Mutations in a nanobody designed against Protein C10

The target was Protein C10 from Cephus cinctus: MSLVSPKTVALCISLLISVKYIESSIMATLVNLTSETAKAALTDILAALNSTENVQKLTEAKENSGNEMLKMMQFVFPIVTQIQMDVIKNYGFPEGREGTVQFAQLIRSLERENPEIAQLHSQVRAYFLPPVSITSSAEASL

The starting nanobody binder, numbered sequentially along the chain, was: QVQLVETGGGLVQPGGSLRLSCTASGFSEAFLFRTWYRQAPGKQRELVAVINTENGSTNYTDSVRGRFTISRDNTKNMVYLQMNSLKPEDTAVYYCNVGELYSWGQGTQVTVSS

A model of the two together, with the target as the first chain:
Amino acid sequence: MSLVSPKTVALCISLLISVKYIESSIMATLVNLTSETAKAALTDILAALNSTENVQKLTEAKENSGNEMLKMMQFVFPIVTQIQMDVIKNYGFPEGREGTVQFAQLIRSLERENPEIAQLHSQVRAYFLPPVSITSSAEASL
Amino acid sequence: QVQLVETGGGLVQPGGSLRLSCTASGFSEAFLFRTWYRQAPGKQRELVAVINTENGSTNYTDSVRGRFTISRDNTKNMVYLQMNSLKPEDTAVYYCNVGELYSWGQGTQVTVSS
């Protein structure tokens, strides 16, 4: 059991954006908790993508796409996006588009200074990359 | 937050041309793909064109290949769809999208009719 729930962390992030001045020690503590939550969410997304059920779905969708970008967007992207949306709900992000955008904003803000978050995010993004580049080898290795 | 606004739709005769524009404010570098979809009355939304913002490569559904061109102005975060040789079958609401999201603007109506 964590000391801070995911919904509490999301609220803290909103308050930080809204408040112009925060004591530096409080700011550092909130940023650290936020970073740990972002890593947990990305790790949970990757775990969900690699679950037995979702690997079967994604493998079938990839075969149906024939590694063509348009077909990947038709068959693969909806599955990956839905998995991501389902996971981030557990971290207090809103349903649908709004939550996905807020999550992307959080990850972007953190990854510039946090190589571990950048690494995890890169692994999630690889599910959206077509096999036309070196990505097909990377997606197969997942 | 990403705001997607489509413009440039209208009524045009068969064989005509239109250029659609999409303004996406916000997080373009967080997402690799920009797309155009269309939805005709009573039909499912279908993917029309995609551009990969990393390398500029494009792809199209067979029914528009050679007639439609997707392009992007990276400096303005703008995406365009040049539509030439329009047919009545192209009549639909056109939506631009960020490819990794199922998020939609209001769309722009294209009607191809005599």

All structures and binding effects described here were computational predictions, and none was measured experimentally.

Step 1, Leu101Gly, was a predicted setback. In the starting design, Leu101 in the binder's CDR3 loop rested against Thr100 and Val101 of the target. With glycine there, the binder could not be placed reliably. Removing the side chain probably gave up a useful nonpolar contact and may also have made the loop more flexible. Leucine was retained.

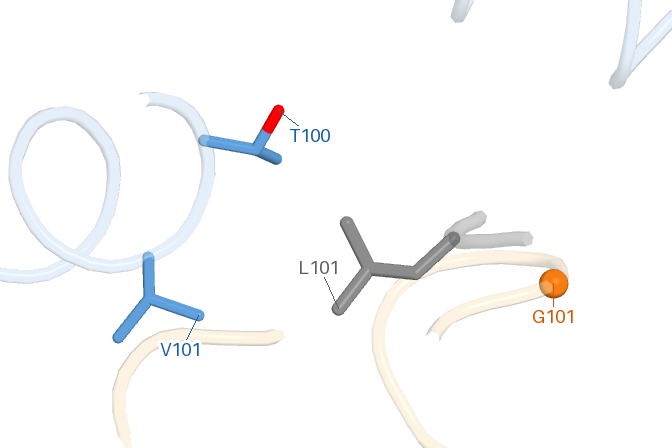
Leu101Gly near target Thr100 and Val101, with the old side chain gray, the new one orange and target residues blue, as in all close-ups. Here and below, any dashes link polar atoms that lie close in one sampled model; some don't hold up in repeat predictions, and the text doesn't count them.

In step 2, predicted binding after Glu29Trp was on par with that of the running best. Glu29, in CDR1, only grazed target Arg108 and Arg125, whereas tryptophan lay against Arg108. An aromatic ring can stack on arginine, but any benefit may have been offset by the loss of a negative charge near these basic residues. The mutation was not kept.

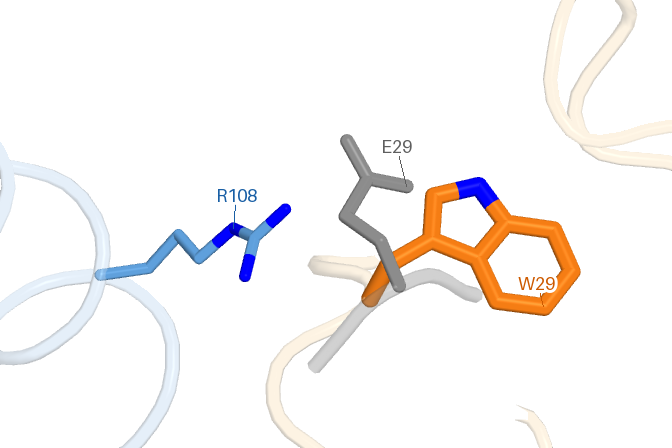
Glu29Trp beside target Arg108.

In step 3, the model suggested that Leu101Asn left affinity lower than before. In place of leucine's contacts with target Thr100 and Val101, no dependable binding arrangement emerged. Asparagine is close to leucine in size but polar, so this result and that for glycine together suggested a need for hydrophobic bulk. Leu101 stayed.

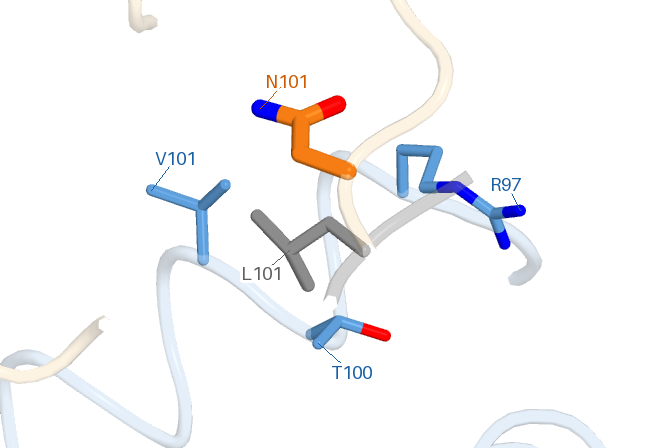
Leu101Asn with target Arg97, Thr100 and Val101.

Relative to the running best, Leu32Tyr in step 4 made the predicted interaction neither stronger nor weaker. This CDR1 leucine had touched target Leu129. Tyrosine instead hydrogen-bonded to target Arg108 and lay against Arg108, His121 and Arg125. The binder also shifted, and its Phe27 lost contact with target Val101, so the gains and losses may have canceled. The mutation was set aside.

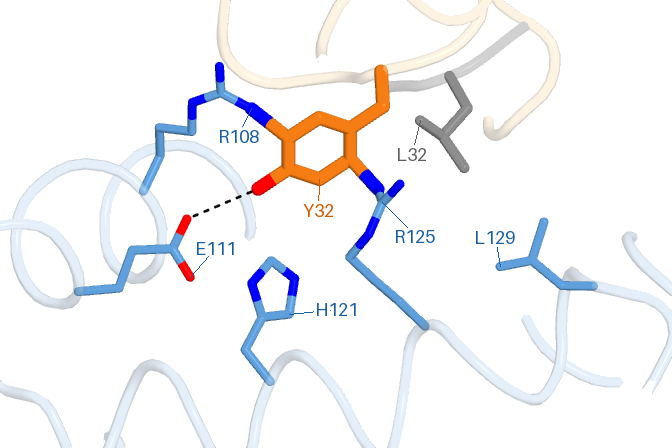
Leu32Tyr among target Arg108, Glu111, His121, Arg125 and Leu129.

Step 5 altered the binder by Glu100Lys, which greatly loosened its modelled grip. Glu100, in CDR3, had made a backbone hydrogen bond with target Thr81 and leaned on target Phe128. The lysine variant had no reliable position on the target. Charge reversal was a possible cause, although this substitution alone could not separate charge from shape. Glutamate was retained.

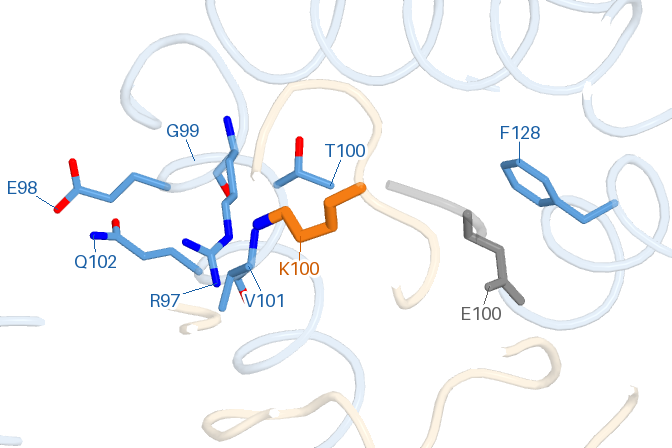
Glu100Lys, overlaid on the earlier design's pose, with target Arg97 through Gln102 and Phe128.

The Tyr102Trp variant of step 6, modelled with the target, was seemingly no different as a binder. Tyr102, in CDR3, hydrogen-bonded to the backbone of target Met73 and nestled against Phe77, Pro78 and Thr81. Tryptophan merely brushed Thr81, and binder Phe27 lost its contact with target Val101. The contacts did not explain why these losses were tolerated. Tyrosine stayed in place.

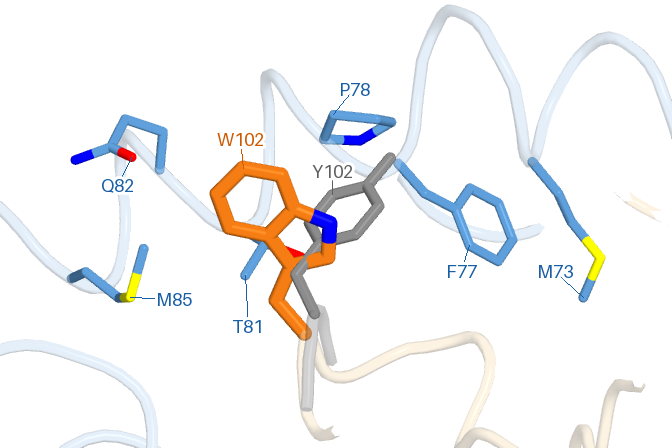
Tyr102Trp with target Met73, Phe77, Pro78, Thr81, Gln82 and Met85.

Step 7, Phe33Trp, was a predicted improvement. Phe33, in CDR1, had sat against target Met69, Phe77 and Phe128. Tryptophan kept the Phe77 contact, engaged target Met73 and Pro130, and hydrogen-bonded to the backbone of Phe128. The indole seemed to suit this site by offering both a broad nonpolar face and an NH donor, which phenylalanine lacks. This variant became the running best.

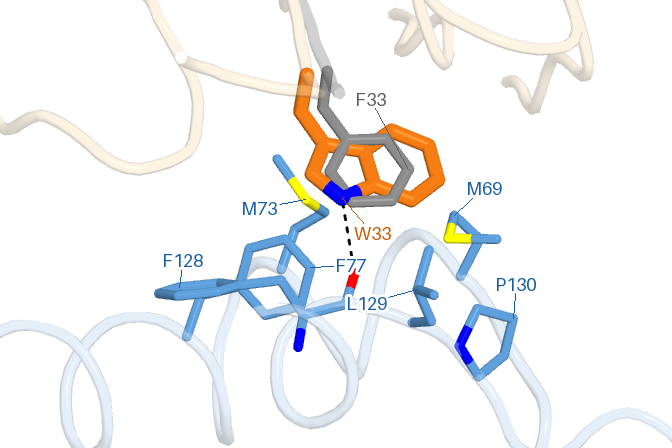
Phe33Trp among target Met69, Met73, Phe77, Phe128, Leu129 and Pro130.

In step 8, predicted binding after Glu100Tyr was far worse than that of the running best. Glutamate's backbone hydrogen bond with target Thr81 and its contact with Phe128 gave way to an uncertain placement of the binder. Tyrosine is uncharged, so lysine's positive charge could not account for both results at this position. The mutation was discarded.

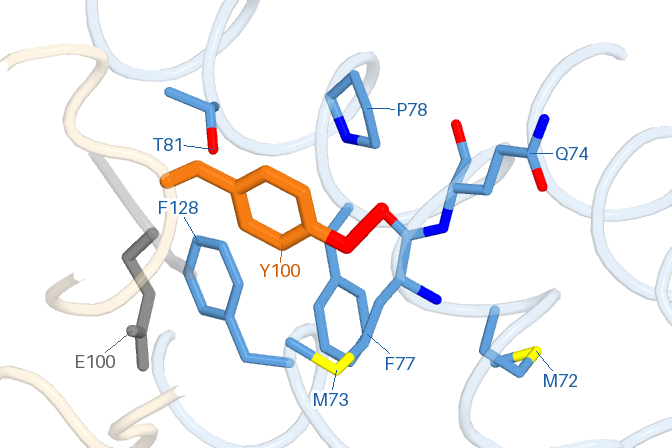
Glu100Tyr with target Met72, Met73, Gln74, Phe77, Pro78, Thr81 and Phe128.

In step 9, the model suggested that Glu100Asn left affinity much lower than before. Glutamate had again engaged target Thr81 and Phe128, and the replacement again gave no trustworthy complex. Basic, aromatic and small polar side chains had all fared poorly, pointing to a need for glutamate's charge, its shape or both. The contacts did not reveal which. Glu100 remained.

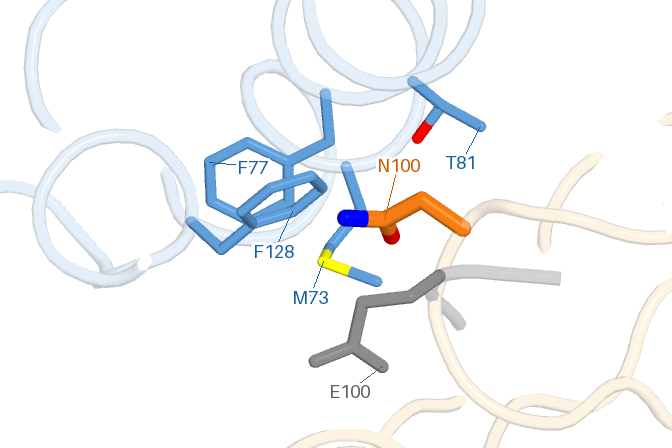
Glu100Asn with target Met73, Phe77, Thr81 and Phe128.

Relative to the running best, Trp33Asn in step 10 made the predicted interaction weaker. Asparagine preserved the hydrogen bond to the backbone of target Phe128 and the contact with Met73, but no longer reached Phe77 or Pro130. The hydrogen bond alone therefore seemed insufficient, and the large ring probably supplied much of tryptophan's value. Trp33 was kept.

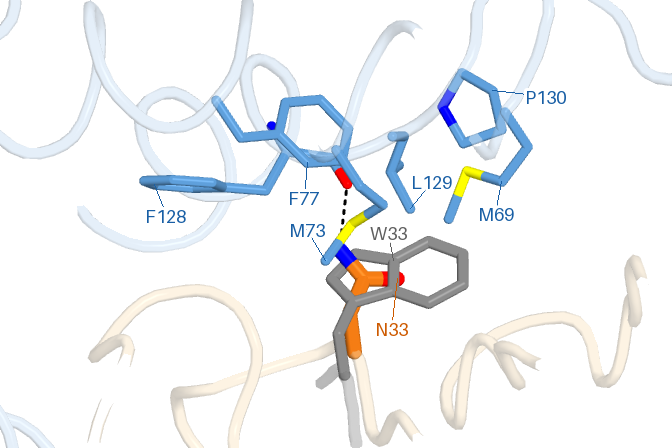
Trp33Asn among target Met69, Met73, Phe77, Phe128, Leu129 and Pro130.

Step 11 introduced Leu32Tyr into the design carrying Trp33, and the modelled grip stayed as it was. In this background, leucine rested on target Arg125. Tyrosine maintained that contact and added a hydrogen bond to target Arg108. Such a bond may gain little when it replaces bonds to water. Leucine was retained.

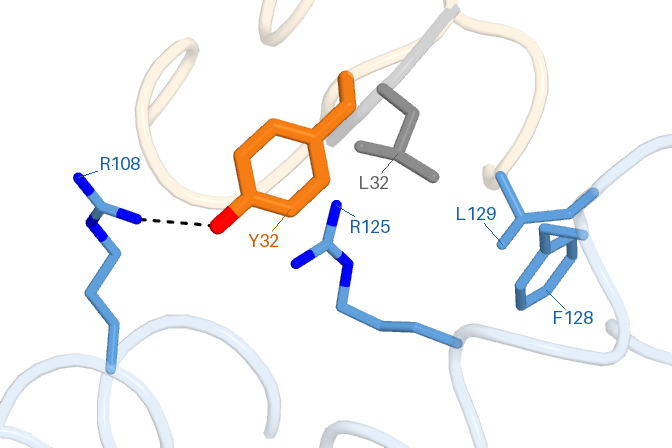
Leu32Tyr with target Arg108, Arg125, Phe128 and Leu129.

The Asn52Arg variant of step 12, modelled in complex, was seemingly a stronger binder. Asn52, in CDR2, had no consistent contact with the target, and arginine only skimmed target Leu129. Elsewhere, binder Val2 met target Arg97, binder Leu32 met target Phe128, and binder Leu47 gained a backbone hydrogen bond with target Gln74, while binder Trp33 lost contact with target Phe77. The benefit may thus have been indirect, arising from a change in how the binder sat. Arg52 joined Trp33 in the running best.

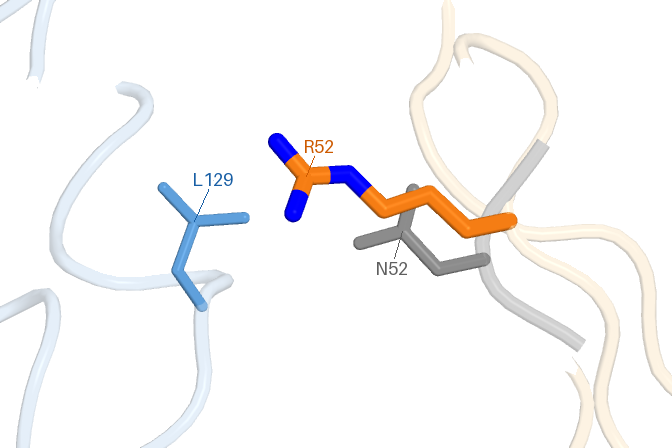
Asn52Arg near target Leu129.

Step 13, Tyr102Phe, was a predicted improvement. By this stage, Tyr102 touched target Pro78 and Thr81 but no longer hydrogen-bonded to Met73. Phenylalanine kept those contacts and also reached target Phe77, although binder Leu101 lost contact with target Val101. Removing a hydroxyl with no target partner plausibly let the ring settle into this largely nonpolar patch, where the bulkier tryptophan had offered no advantage. Phe102 was carried forward.

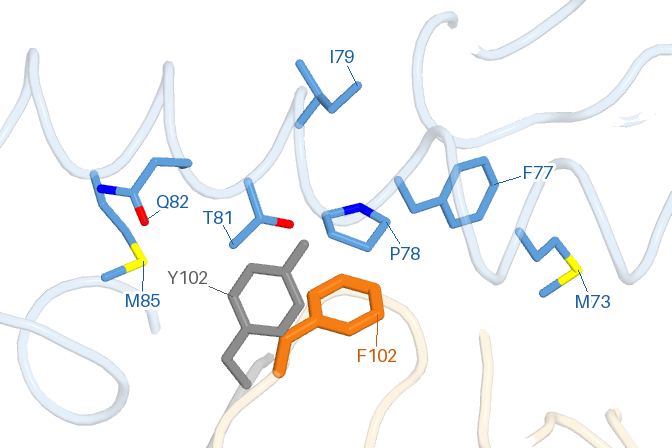
Tyr102Phe with target Met73, Phe77, Pro78, Ile79, Thr81, Gln82 and Met85.

In step 14, predicted binding after Gly99Phe was far worse than that of the running best. Gly99, in CDR3, scarcely reached target Phe77. The new ring pressed against target Met73 and Phe77, and binder Phe102 gained contact with target Val101. However, binder Val2 lost Val101, and the backbone hydrogen bonds from binder Ala30 to target Arg125 and from binder Glu100 to target Thr81 disappeared. The added bulk probably displaced neighboring parts of the interface. Glycine was retained.

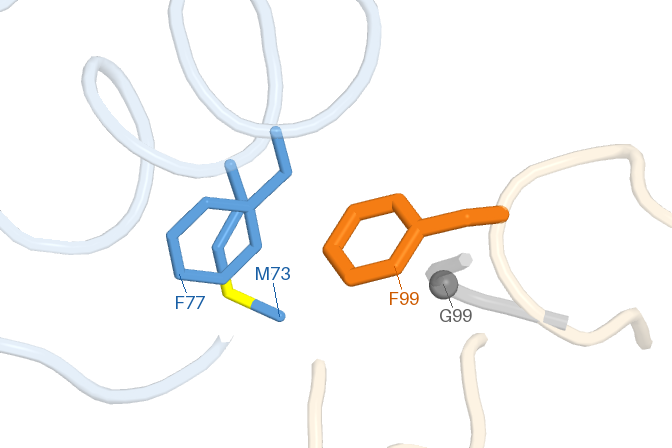
Gly99Phe beside target Met73 and Phe77.

In step 15, the model suggested that Glu29Asp left affinity where it was. Glu29 by then lay against target Arg108 and made a backbone hydrogen bond with it, whereas the shorter aspartate only grazed Arg108 and Arg125. Close contact here appeared dispensable, perhaps because the negative charge was preserved. The mutation was not adopted.

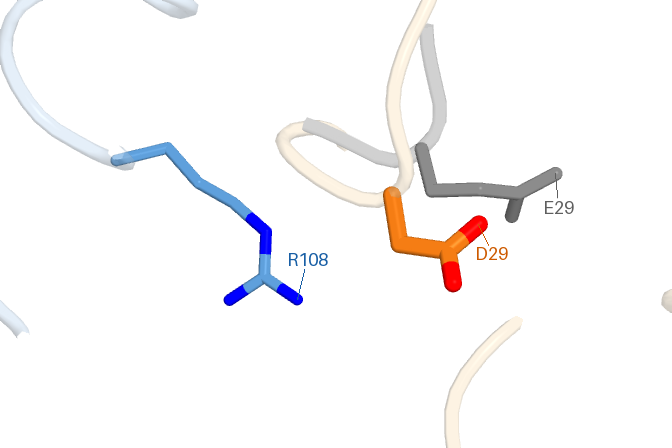
Glu29Asp beside target Arg108.

Relative to the running best, Phe31Leu in step 16 made the predicted interaction much weaker. Phe31, in CDR1, covered target Val101 and Ala104, which leucine hardly reached. Binder Trp33 regained target Phe77, but framework residues Arg45 and Leu47 lost their backbone hydrogen bonds with target Gln74, and Leu47 no longer rested against it. Hydrophobicity alone seemed inadequate, and the ring's reach over these small side chains may have steadied the wider interface. Phe31 stayed.

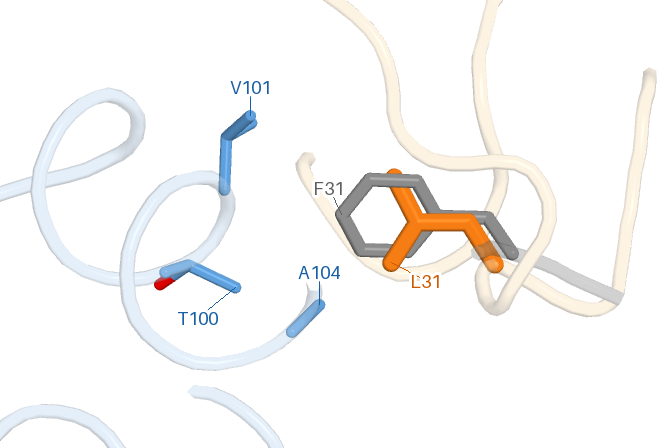
Phe31Leu with target Thr100, Val101 and Ala104.

Step 17 altered the binder by Ser28Glu, which tightened its modelled grip. Ser28, in CDR1, had brushed target Gln105. Glutamate made no lasting target contact, but binder Ala30 now settled against Gln105. A small adjustment of the loop or a longer-range attraction to target arginines was possible, though the contacts established neither. Glu28 entered the running best.

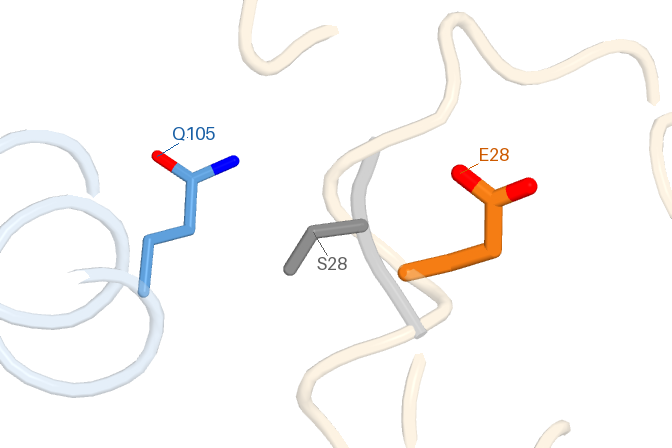
Ser28Glu near target Gln105.

The Glu29Leu variant of step 18, modelled with the target, was seemingly a weaker binder. The backbone hydrogen bond with target Arg108 survived, but binder Val2 lost its backbone hydrogen bond with target Arg97, and binder Ala30 lost contact with target Gln105. Aspartate and tryptophan had been tolerated in earlier backgrounds, so charge alone was an incomplete explanation. An acid or an aromatic ring may simply have suited the nearby arginine better than an aliphatic chain. Glu29 was retained.

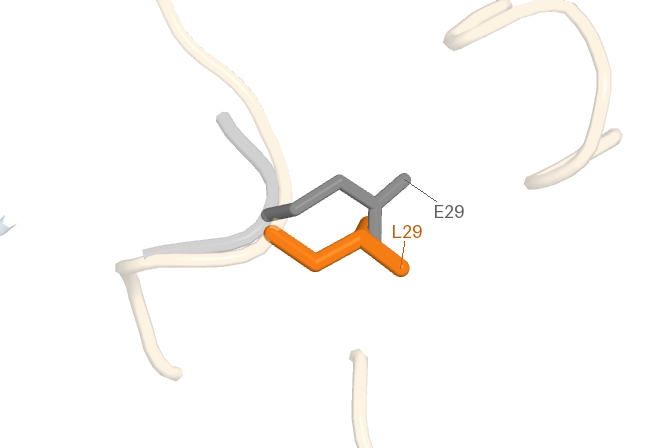
Glu29Leu, with no target residue close enough to be drawn.

The best design overall carried Ser28Glu+Phe33Trp+Asn52Arg+Tyr102Phe. It was predicted to bind far better than the starting design, and its interface was modelled with confidence.

Its sequence was: QVQLVETGGGLVQPGGSLRLSCTASGFEEAFLWRTWYRQAPGKQRELVAVIRTENGSTNYTDSVRGRFTISRDNTKNMVYLQMNSLKPEDTAVYYCNVGELFSWGQGTQVTVSS

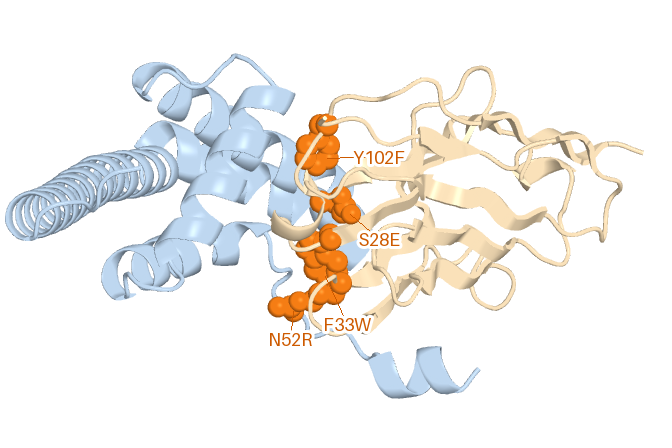
The final complex, with the target pale blue, the binder pale orange and side chains that differ from the start shown as orange spheres.

Taken together, the predictions favored a binder that covered the target's nonpolar surfaces with well-fitted rings. They favored tryptophan at binder position 33, against target Met69, Met73 and Pro130 and bonded to the Phe128 backbone; phenylalanine at 102, against target Phe77, Pro78 and Thr81; and phenylalanine at 31, over target Thr100, Val101 and Ala104. In CDR3 they also favored glycine at 99, glutamate at 100 and hydrophobic leucine at 101. Glutamate at 28 and arginine at 52 helped with little direct contact. Binder Leu47, Val50 and Asn59 covered the patch around target Leu70, and binder Val2, Asn97 and Ser103 hydrogen-bonded with target Arg97, but these positions were not varied.

The predictions argued against bulk at binder position 99, every tested replacement of Glu100, glycine or asparagine at 101, loss of the ring at 31 or 33, and leucine at 29. New contacts with target Arg108 from positions 29 or 32 brought no predicted gain, and added contacts were no advantage when they came with the loss of backbone hydrogen bonds elsewhere.